# Fitting a nanobody to a Geomicrobium nucleotidyl transferase domain protein

A leucine on one of the target's strands meets the starting nanobody in two ways: its backbone hydrogen-bonds to the binder's backbone, and binder side chains rest against it. The target is a polymerase nucleotidyl transferase domain-containing protein from Geomicrobium sp. JCM 19037, and the binder is a VHH of 126 residues.

Target sequence: METLMEVAKAIADTYDTHLPYAELLLVGGSVARGRADEDSDLELNVLWKNPPSDDDRLKPIGVHKGTLLEFYPFEENEWSESYEINGLKIEMSHYLTEYAMQTIEDVLVQYDPAIDKQWLISSIQDGIALGNEEWFHHLQQRVMCYPEVEKRDDRPF

Starting binder sequence: QVQLQESGGGLVQAGGSLRLSCAASGSIPKFFIMGWYRQAPGKEREFVAGILTYDVTVYADSVKGRFTISRDNAKNTVYLQMNSLKPEDTAVYYCAVSKDYKGALRFRNSDAYDYWGQGTQVTVSS

Predicted structure:
Amino acid sequence: METLMEVAKAIADTYDTHLPYAELLLVGGSVARGRADEDSDLELNVLWKNPPSDDDRLKPIGVHKGTLLEFYPFEENEWSESYEINGLKIEMSHYLTEYAMQTIEDVLVQYDPAIDKQWLISSIQDGIALGNEEWFHHLQQRVMCYPEVEKRDDRPF
Amino acid sequence: QVQLQESGGGLVQAGGSLRLSCAASGSIPKFFIMGWYRQAPGKEREFVAGILTYDVTVYADSVKGRFTISRDNAKNTVYLQMNSLKPEDTAVYYCAVSKDYKGALRFRNSDAYDYWGQGTQVTVSS
């Protein structure tokens, strides 16, 4: 039986092998927070240098012989899909790296209160990178210097 | 020009199995999105299962775990293995193909498919 993290690493390897514009894959949600159990979904986030095509998003699902559950177009600065691999539900979100960097600027420098931007900041704070760990660590350190996100009573969870 | 020929329908007892085949012919130079739909008397045609690029599969909730879609790209044939059949599965089953990839969003919408077979009857007795 594979752990959720082992499945995440297998998916990350597929991205590294086949999808060169995918710059970073982050494990999020309950797995990243250390609260996952056997019924937890695997939440993954991918940052892209250039917009992913539908083929880019479908290819990892095919490699892992997955069954597609939902598949959404670009809206609200995100592509997203969900699928199953051997009964494990994967929730995948895709962003442009450029958008993630702009969101950090908007929240940390411009104090933009938008809730979707706050959630992205929280995902970076809590995320576990699979690949490019040194780059992500520097990014994460910058975001960790924004203490109001972690201490605010109005955080969505 | 794509022509679709379904086969494998018939009468079966509840709990039984059937395997449907849909052979596509004509000039099919690329992977198509292929799907199975069904229509019971007095009901609208509903999505059953689909197979997308890279053989990504998708199922309606009502058949997940009981039905398996697969394809043989060399033969341009898609299969629907139907196990644990119920009387509620009684319908005419249609194979459908999109000649162009129109995005994965639309695989459940019948208007995403350009070519349809004539249908094969599946009847599940109680």

All structures and binding outcomes here come from computation, not measurement. Residues are numbered sequentially along each chain, without an antibody numbering scheme.

That leucine is target Leu68, in a site made of strand residues and a neighbouring helix. The binder engages it mainly through its CDR2 and CDR3 loops. Each variant is built from the best design so far, called the incumbent, and compared with it.

## 1. Arginine in place of Tyr54, isoleucine in place of Tyr101

Binder Tyr54, in CDR2, lies against Asp55, Leu58 and Lys59 of the target helix. Binder Tyr101, in CDR3, meets target Asp54 and Leu58. Does this pair of substitutions raise predicted binding?

Result: It doesn't; it lowers it sharply, and the starting design stays. The variant cannot be placed reliably on the target. Losing both rings from the helix may be the cause, but the two effects cannot be separated.

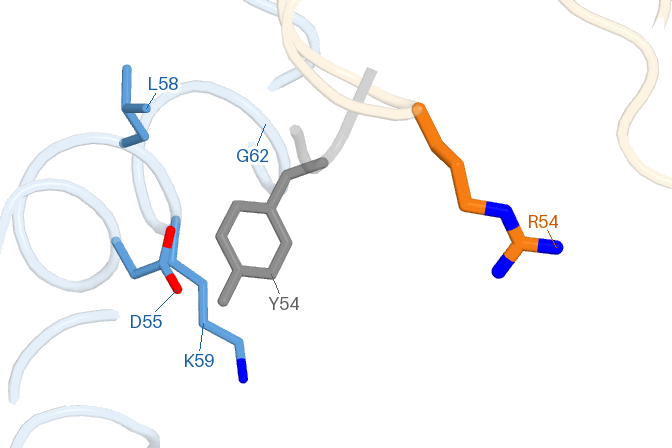
Arginine (orange) in place of binder Tyr54 (gray), overlaid on the incumbent's pose, with target Asp55, Leu58, Lys59 and Gly62 (blue). These views use one predicted model apiece and draw its polar contacts as dashes; the text goes by what most predictions agree on, which may be fewer bonds.

## 2. Serine in place of Tyr54, glutamine in place of Arg108

Binder Tyr54 covers part of the target helix, while Arg108 in CDR3 hydrogen-bonds to the backbone of target Leu69. How would you describe the impact of replacing both?

Result: Strongly negative, by prediction, so neither substitution is kept. No dependable binding pose emerges. Serine is probably too small to stand in for the ring, and glutamine may fall short of Leu69; either could be responsible.

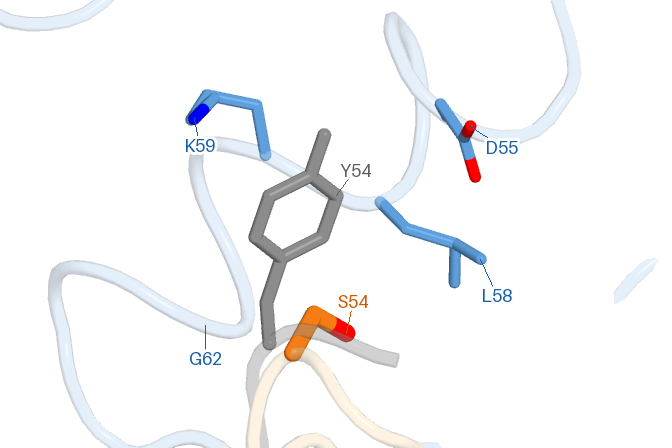
Serine in place of binder Tyr54, with target Asp55, Leu58, Lys59 and Gly62.

## 3. Glycine in place of Leu52

Leu52, in the binder's CDR2, only grazes target Leu58 and Leu68. Would you keep the glycine variant or drop it?

Result: Drop it; predicted binding suffers badly, and the complex has no convincing arrangement. Such light contacts hardly explain so large a loss. The leucine may support the shape of CDR2, which flexible glycine would loosen.

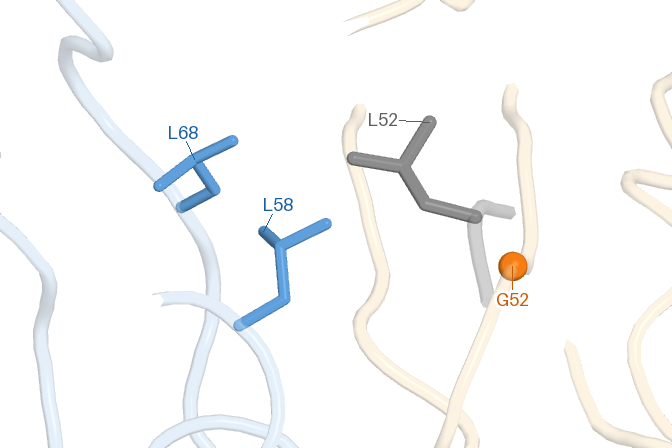
Glycine in place of binder Leu52, with target Leu58 and Leu68.

## 4. Lysine in place of Leu105

Binder Leu105, in CDR3, sits against target Phe71, Tyr72 and Pro73. Does lysine here cost us anything in binding?

Result: No cost; predicted binding roughly holds, though without a gain the incumbent stays. Lysine merely brushes Phe71 and Tyr72, which suggests that leucine's packing on this patch contributes little.

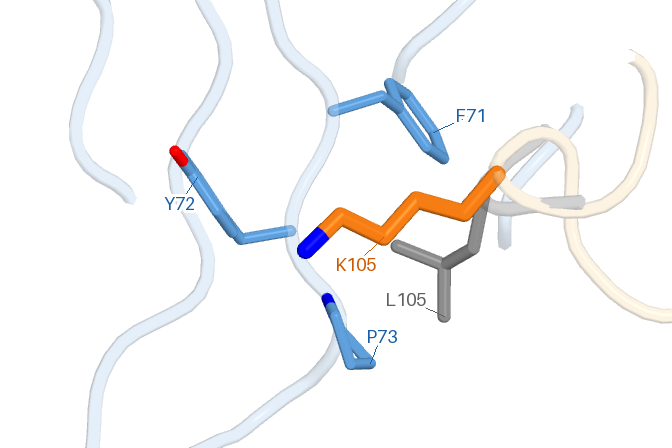
Lysine in place of binder Leu105, with target Phe71, Tyr72 and Pro73.

## 5. Phenylalanine in place of Tyr54, arginine in place of Tyr101

Both binder tyrosines lean on the target helix, Tyr54 at Asp55, Leu58 and Lys59, and Tyr101 at Asp54 and Leu58. Do these substitutions raise predicted binding?

Result: They do, and the variant becomes the incumbent. Phe54 keeps the same helix contacts, so the tyrosine hydroxyl appears dispensable. Arg101 finds no steady partner in this model, although its positive charge may suit the nearby target aspartates. Neither substitution can be credited alone.

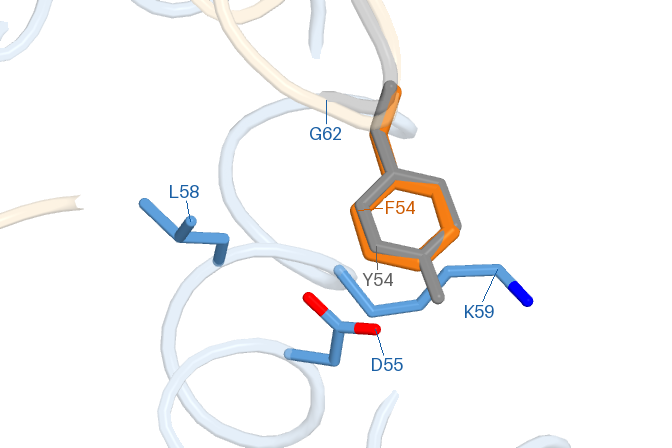
Phenylalanine in place of binder Tyr54, with target Asp55, Leu58, Lys59 and Gly62.

## 6. Isoleucine in place of Thr57

Binder Thr57, in CDR2, hydrogen-bonds to target Thr67 and pairs backbone to backbone with target Leu68. What is the impact of isoleucine on binding?

Result: Negative, the prediction says, so threonine stays. The backbone bond survives, but the bond to Thr67 goes. Isoleucine has no hydroxyl, and its branched, nonpolar bulk may be a poor match for this polar spot.

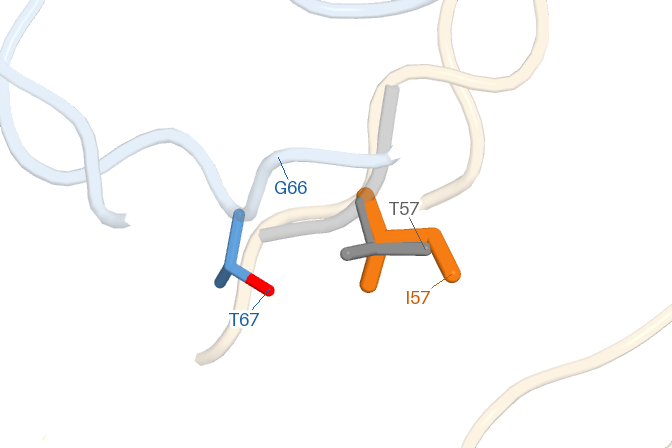
Isoleucine in place of binder Thr57, with target Gly66 and Thr67.

## 7. Lysine in place of Tyr59

Binder Tyr59, in CDR2, rests on target Thr67. Would you keep the lysine variant or drop it?

Result: Drop it; modelled binding suffers. Lysine makes only glancing contact with Thr67. A flexible, charged chain probably covers this part of the strand less well than a flat ring.

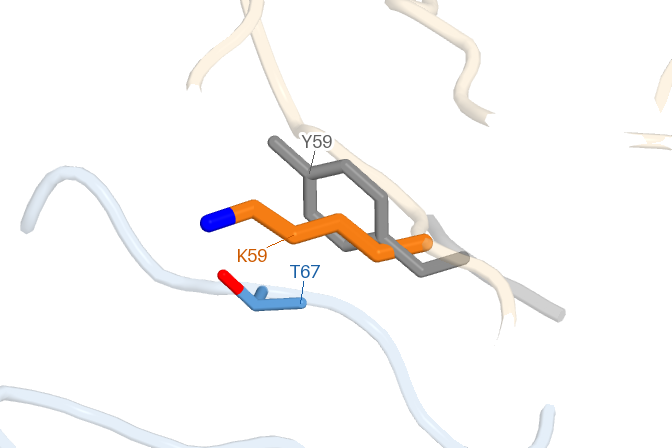
Lysine in place of binder Tyr59, with target Thr67.

## 8. Glutamine in place of Thr57, histidine in place of Lys102

Binder Thr57 bonds to target Thr67 and the Leu68 backbone, while Lys102 in CDR3 has no steady target contact. Does changing both cost any binding?

Result: No cost; computed binding is about level, and the incumbent is unchanged. Gln57 keeps only the backbone bond, and His102 lightly touches target Asp54. Losing the Thr67 bond is thus not always costly. Polar glutamine may fit better than isoleucine, or histidine may offset a loss.

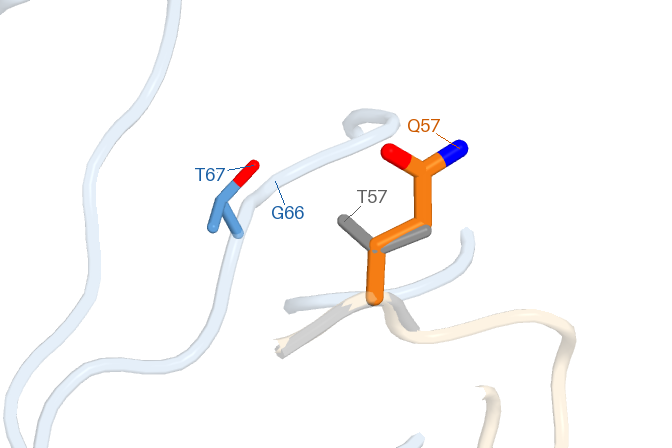
Glutamine in place of binder Thr57, with target Gly66 and Thr67.

## 9. Glutamate in place of Val58

In the incumbent, Val58 of CDR2 just reaches target Thr67 and Leu68. Does glutamate here raise predicted binding?

Result: It doesn't; it lowers it greatly, and the variant is discarded. There is no trustworthy pose to inspect. A likely reason is that a longer, charged side chain is hard to bury beside Leu68, where the two backbones draw together.

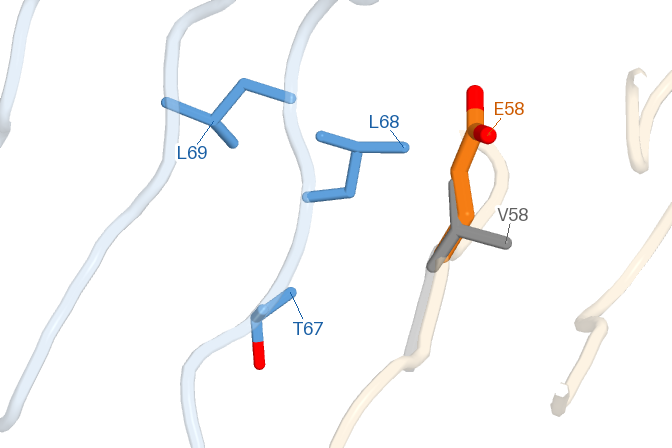
Glutamate in place of binder Val58, overlaid on the incumbent's pose, with target Thr67, Leu68 and Leu69.

## 10. Phenylalanine in place of Leu52

Binder Leu52 is still in faint contact with target Leu58 and Leu68. How would you describe the impact of a ring here?

Result: Negative for predicted binding, so leucine stays. Yet Phe52 presses against both target leucines. Binder Phe32 also reaches target Leu58, binder Thr53 hydrogen-bonds to target Asp55, and binder Arg108 forms a salt bridge with target Glu70. These gains do not explain the decline; perhaps the larger side chain strains the loop.

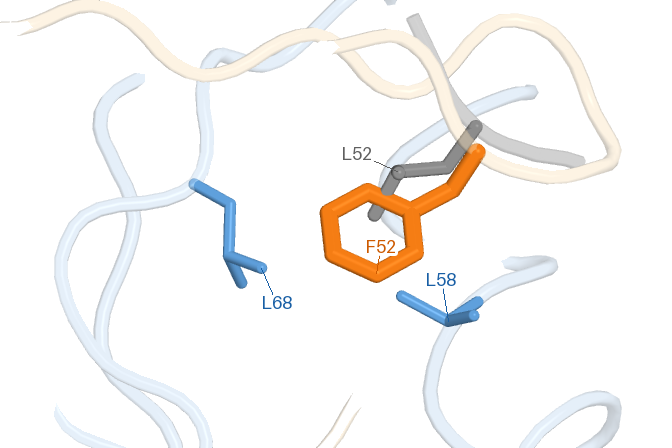
Phenylalanine in place of binder Leu52, with target Leu58 and Leu68.

## 11. Asparagine in place of Thr53

Binder Thr53, in CDR2, skims target Asp55. Would you keep the asparagine variant or drop it?

Result: Either way; predicted binding hardly shifts, and the incumbent retains threonine. Asn53 gains a hydrogen bond to Asp55, but this may do little more than replace bonds both groups would otherwise make with water.

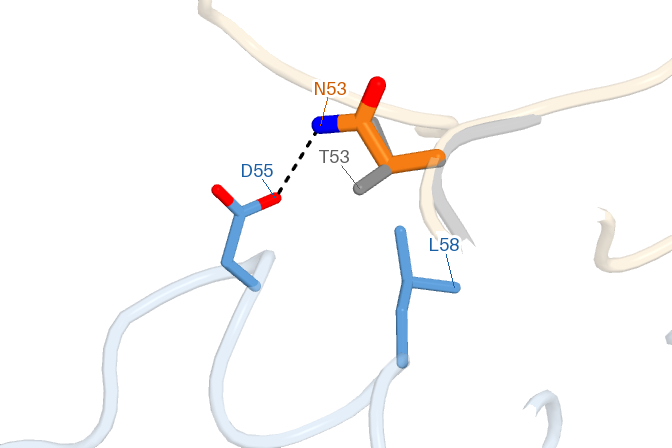
Asparagine in place of binder Thr53, with target Asp55 and Leu58.

## 12. Tyrosine in place of Leu105

In the incumbent, binder Leu105 lies against target Phe71 and Pro73. Does tyrosine cost us anything in binding?

Result: No, it gains predicted binding and is carried forward. Tyr105 contacts target Phe71, Tyr72 and Pro73, and both touches and hydrogen-bonds to target Asp54. Elsewhere, binder Thr53 settles on target Leu58, and binder Arg108 makes a salt bridge with target Glu70. Tyrosine seems to offer what leucine and lysine lack: a broad ring for the aromatic patch, with a hydroxyl held toward the helix.

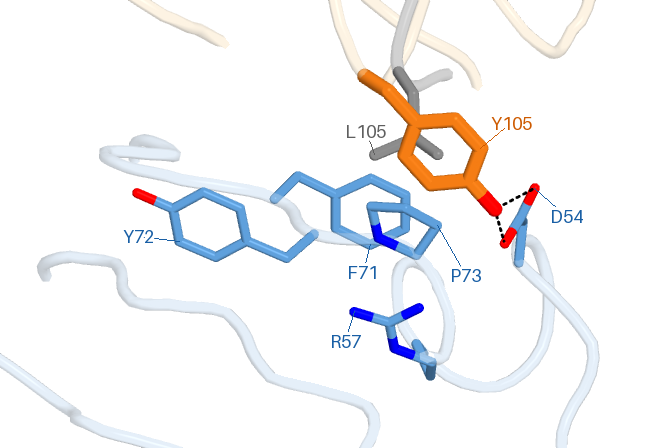
Tyrosine in place of binder Leu105, with target Asp54, Arg57, Phe71, Tyr72 and Pro73.

## 13. Alanine in place of Val58

Binder Val58 now sits against target Leu68. Does trimming it to alanine raise predicted binding?

Result: It does, giving a new incumbent. Ala58 only grazes target Thr67 and Leu68, while binder Leu52 closes onto Leu68. The hydrogen bond from binder Thr57 to target Thr67 disappears, as does the salt bridge from binder Arg108 to target Glu70. A small, uncharged residue may let CDR2 seat more comfortably, though the contacts alone do not establish this.

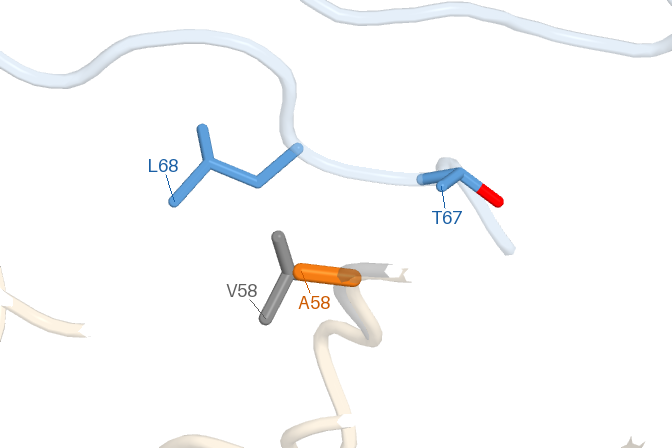
Alanine in place of binder Val58, with target Thr67 and Leu68.

## 14. Valine in place of Ile33, threonine in place of Met34

Neither of these binder CDR1 residues has a lasting contact with the target. What impact does replacing them have on binding?

Result: Negligible, as computed, and the pair is not adopted. Neither new residue engages the target, which probably accounts for the flat outcome. Binder Val56 picks up contact with target Leu68, to no evident benefit.

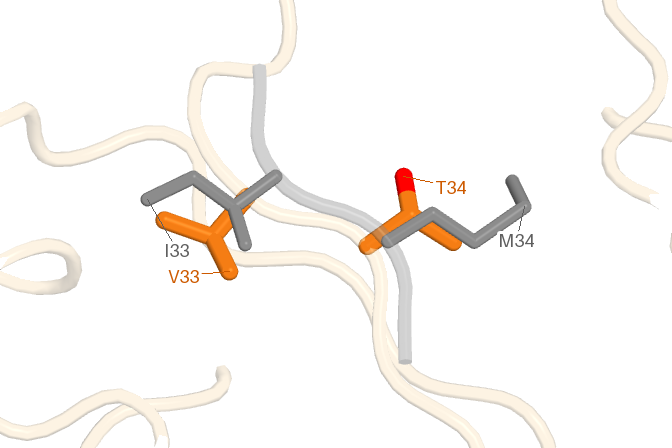
Valine in place of binder Ile33 and threonine in place of Met34, with no target residue near enough to draw.

## 15. Leucine in place of Ser98

Binder Ser98, in CDR3, has no steady partner on the target. Would you keep the leucine variant or drop it?

Result: Drop it; expected binding suffers. Leu98 makes no stable target contact either, but binder Tyr105 loses its hydrogen bond and packing with target Asp54. New contacts appear from binder Thr53, Val56 and Ala104 to target Asp55, Leu68 and Asp54, respectively. The added bulk may reshape CDR3 and draw Tyr105 away from the helix.

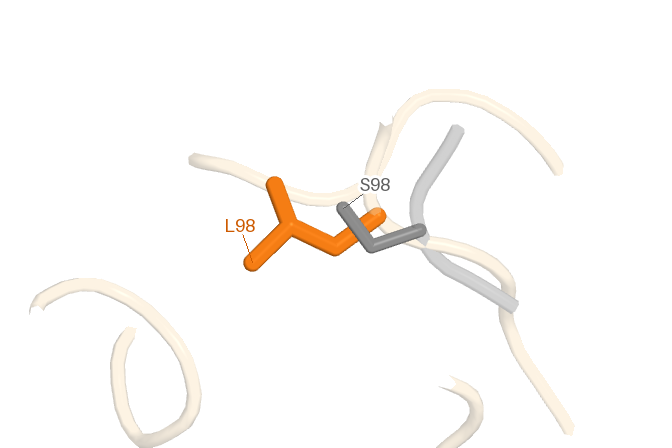
Leucine in place of binder Ser98, with no target residue near enough to draw.

## 16. Leucine in place of Phe32, isoleucine in place of Thr57

Binder Phe32, in CDR1, makes no consistent target contact, and Thr57 now holds only its backbone bond with target Leu68. Does this pair cost us any binding?

Result: Yes, predicted binding falls, and the incumbent stands. Ile57 keeps the backbone bond, and Leu32 gains no steady contact. Binder Leu52 and Thr53 lose their packing against target Leu68 and Leu58, respectively, while binder Val56 gains contact with Leu68. Isoleucine is a plausible cause, given variant 6, but Leu32 may contribute.

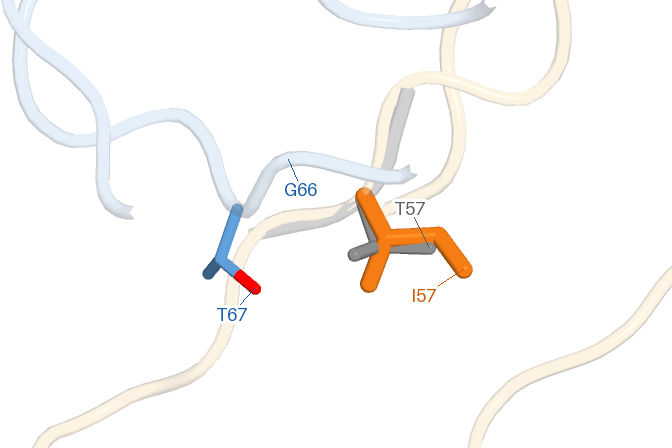
Isoleucine in place of binder Thr57, with target Gly66 and Thr67.

## Which design comes out best?

Variant 13 does. It carries phenylalanine in place of Tyr54, alanine in place of Val58, arginine in place of Tyr101 and tyrosine in place of Leu105. Its predicted binding is far better than the starting design's, and its interface is modelled with confidence. In this final model, binder Arg101 forms a salt bridge with target Asp55.

Final binder sequence: QVQLQESGGGLVQAGGSLRLSCAASGSIPKFFIMGWYRQAPGKEREFVAGILTFDVTAYADSVKGRFTISRDNAKNTVYLQMNSLKPEDTAVYYCAVSKDRKGAYRFRNSDAYDYWGQGTQVTVSS

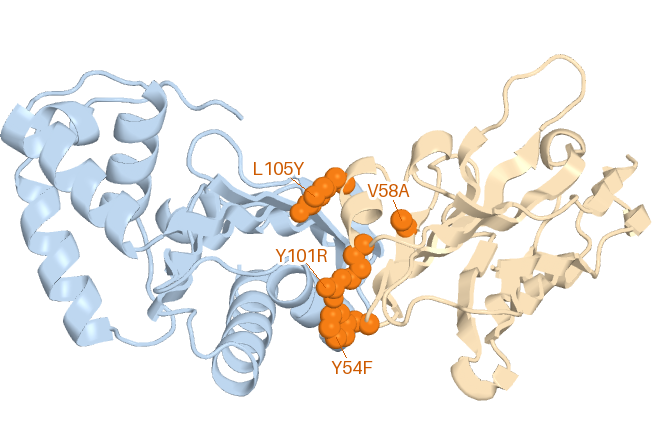
The whole final complex, with the target in pale blue, the binder in pale orange and the side chains that differ from the start as orange spheres.

## What does this target want from a binder?

Along the strand, the predictions favor a CDR2 backbone paired with target Leu68 through binder position 57, preferably a polar residue such as threonine. They favor small alanine at binder position 58, mid-sized leucine at 52, and a tyrosine ring at 59 over target Thr67.

At the helix, they favor an aromatic ring at binder position 54, with Phe54 and Arg101 supported as a pair. Tyrosine at binder position 105 is favored for spanning target Asp54 and the patch from Phe71 to Pro73.

Other modelled contacts are present in both the starting and final designs but are never tested alone: binder Val56 with target Ile61, binder Ala104 with target Phe71, binder Phe107 with target Leu68, binder Arg108 with the target Leu69 backbone, and the salt bridge from framework Lys64 to target Glu84.

In the binder, the predictions argue against glycine or phenylalanine at 52, isoleucine at 57, glutamate at 58, lysine at 59 and leucine at 98, and against both paired substitutions that remove the ring at 54. Overall, they favor side chains sized to their position over simply adding contacts.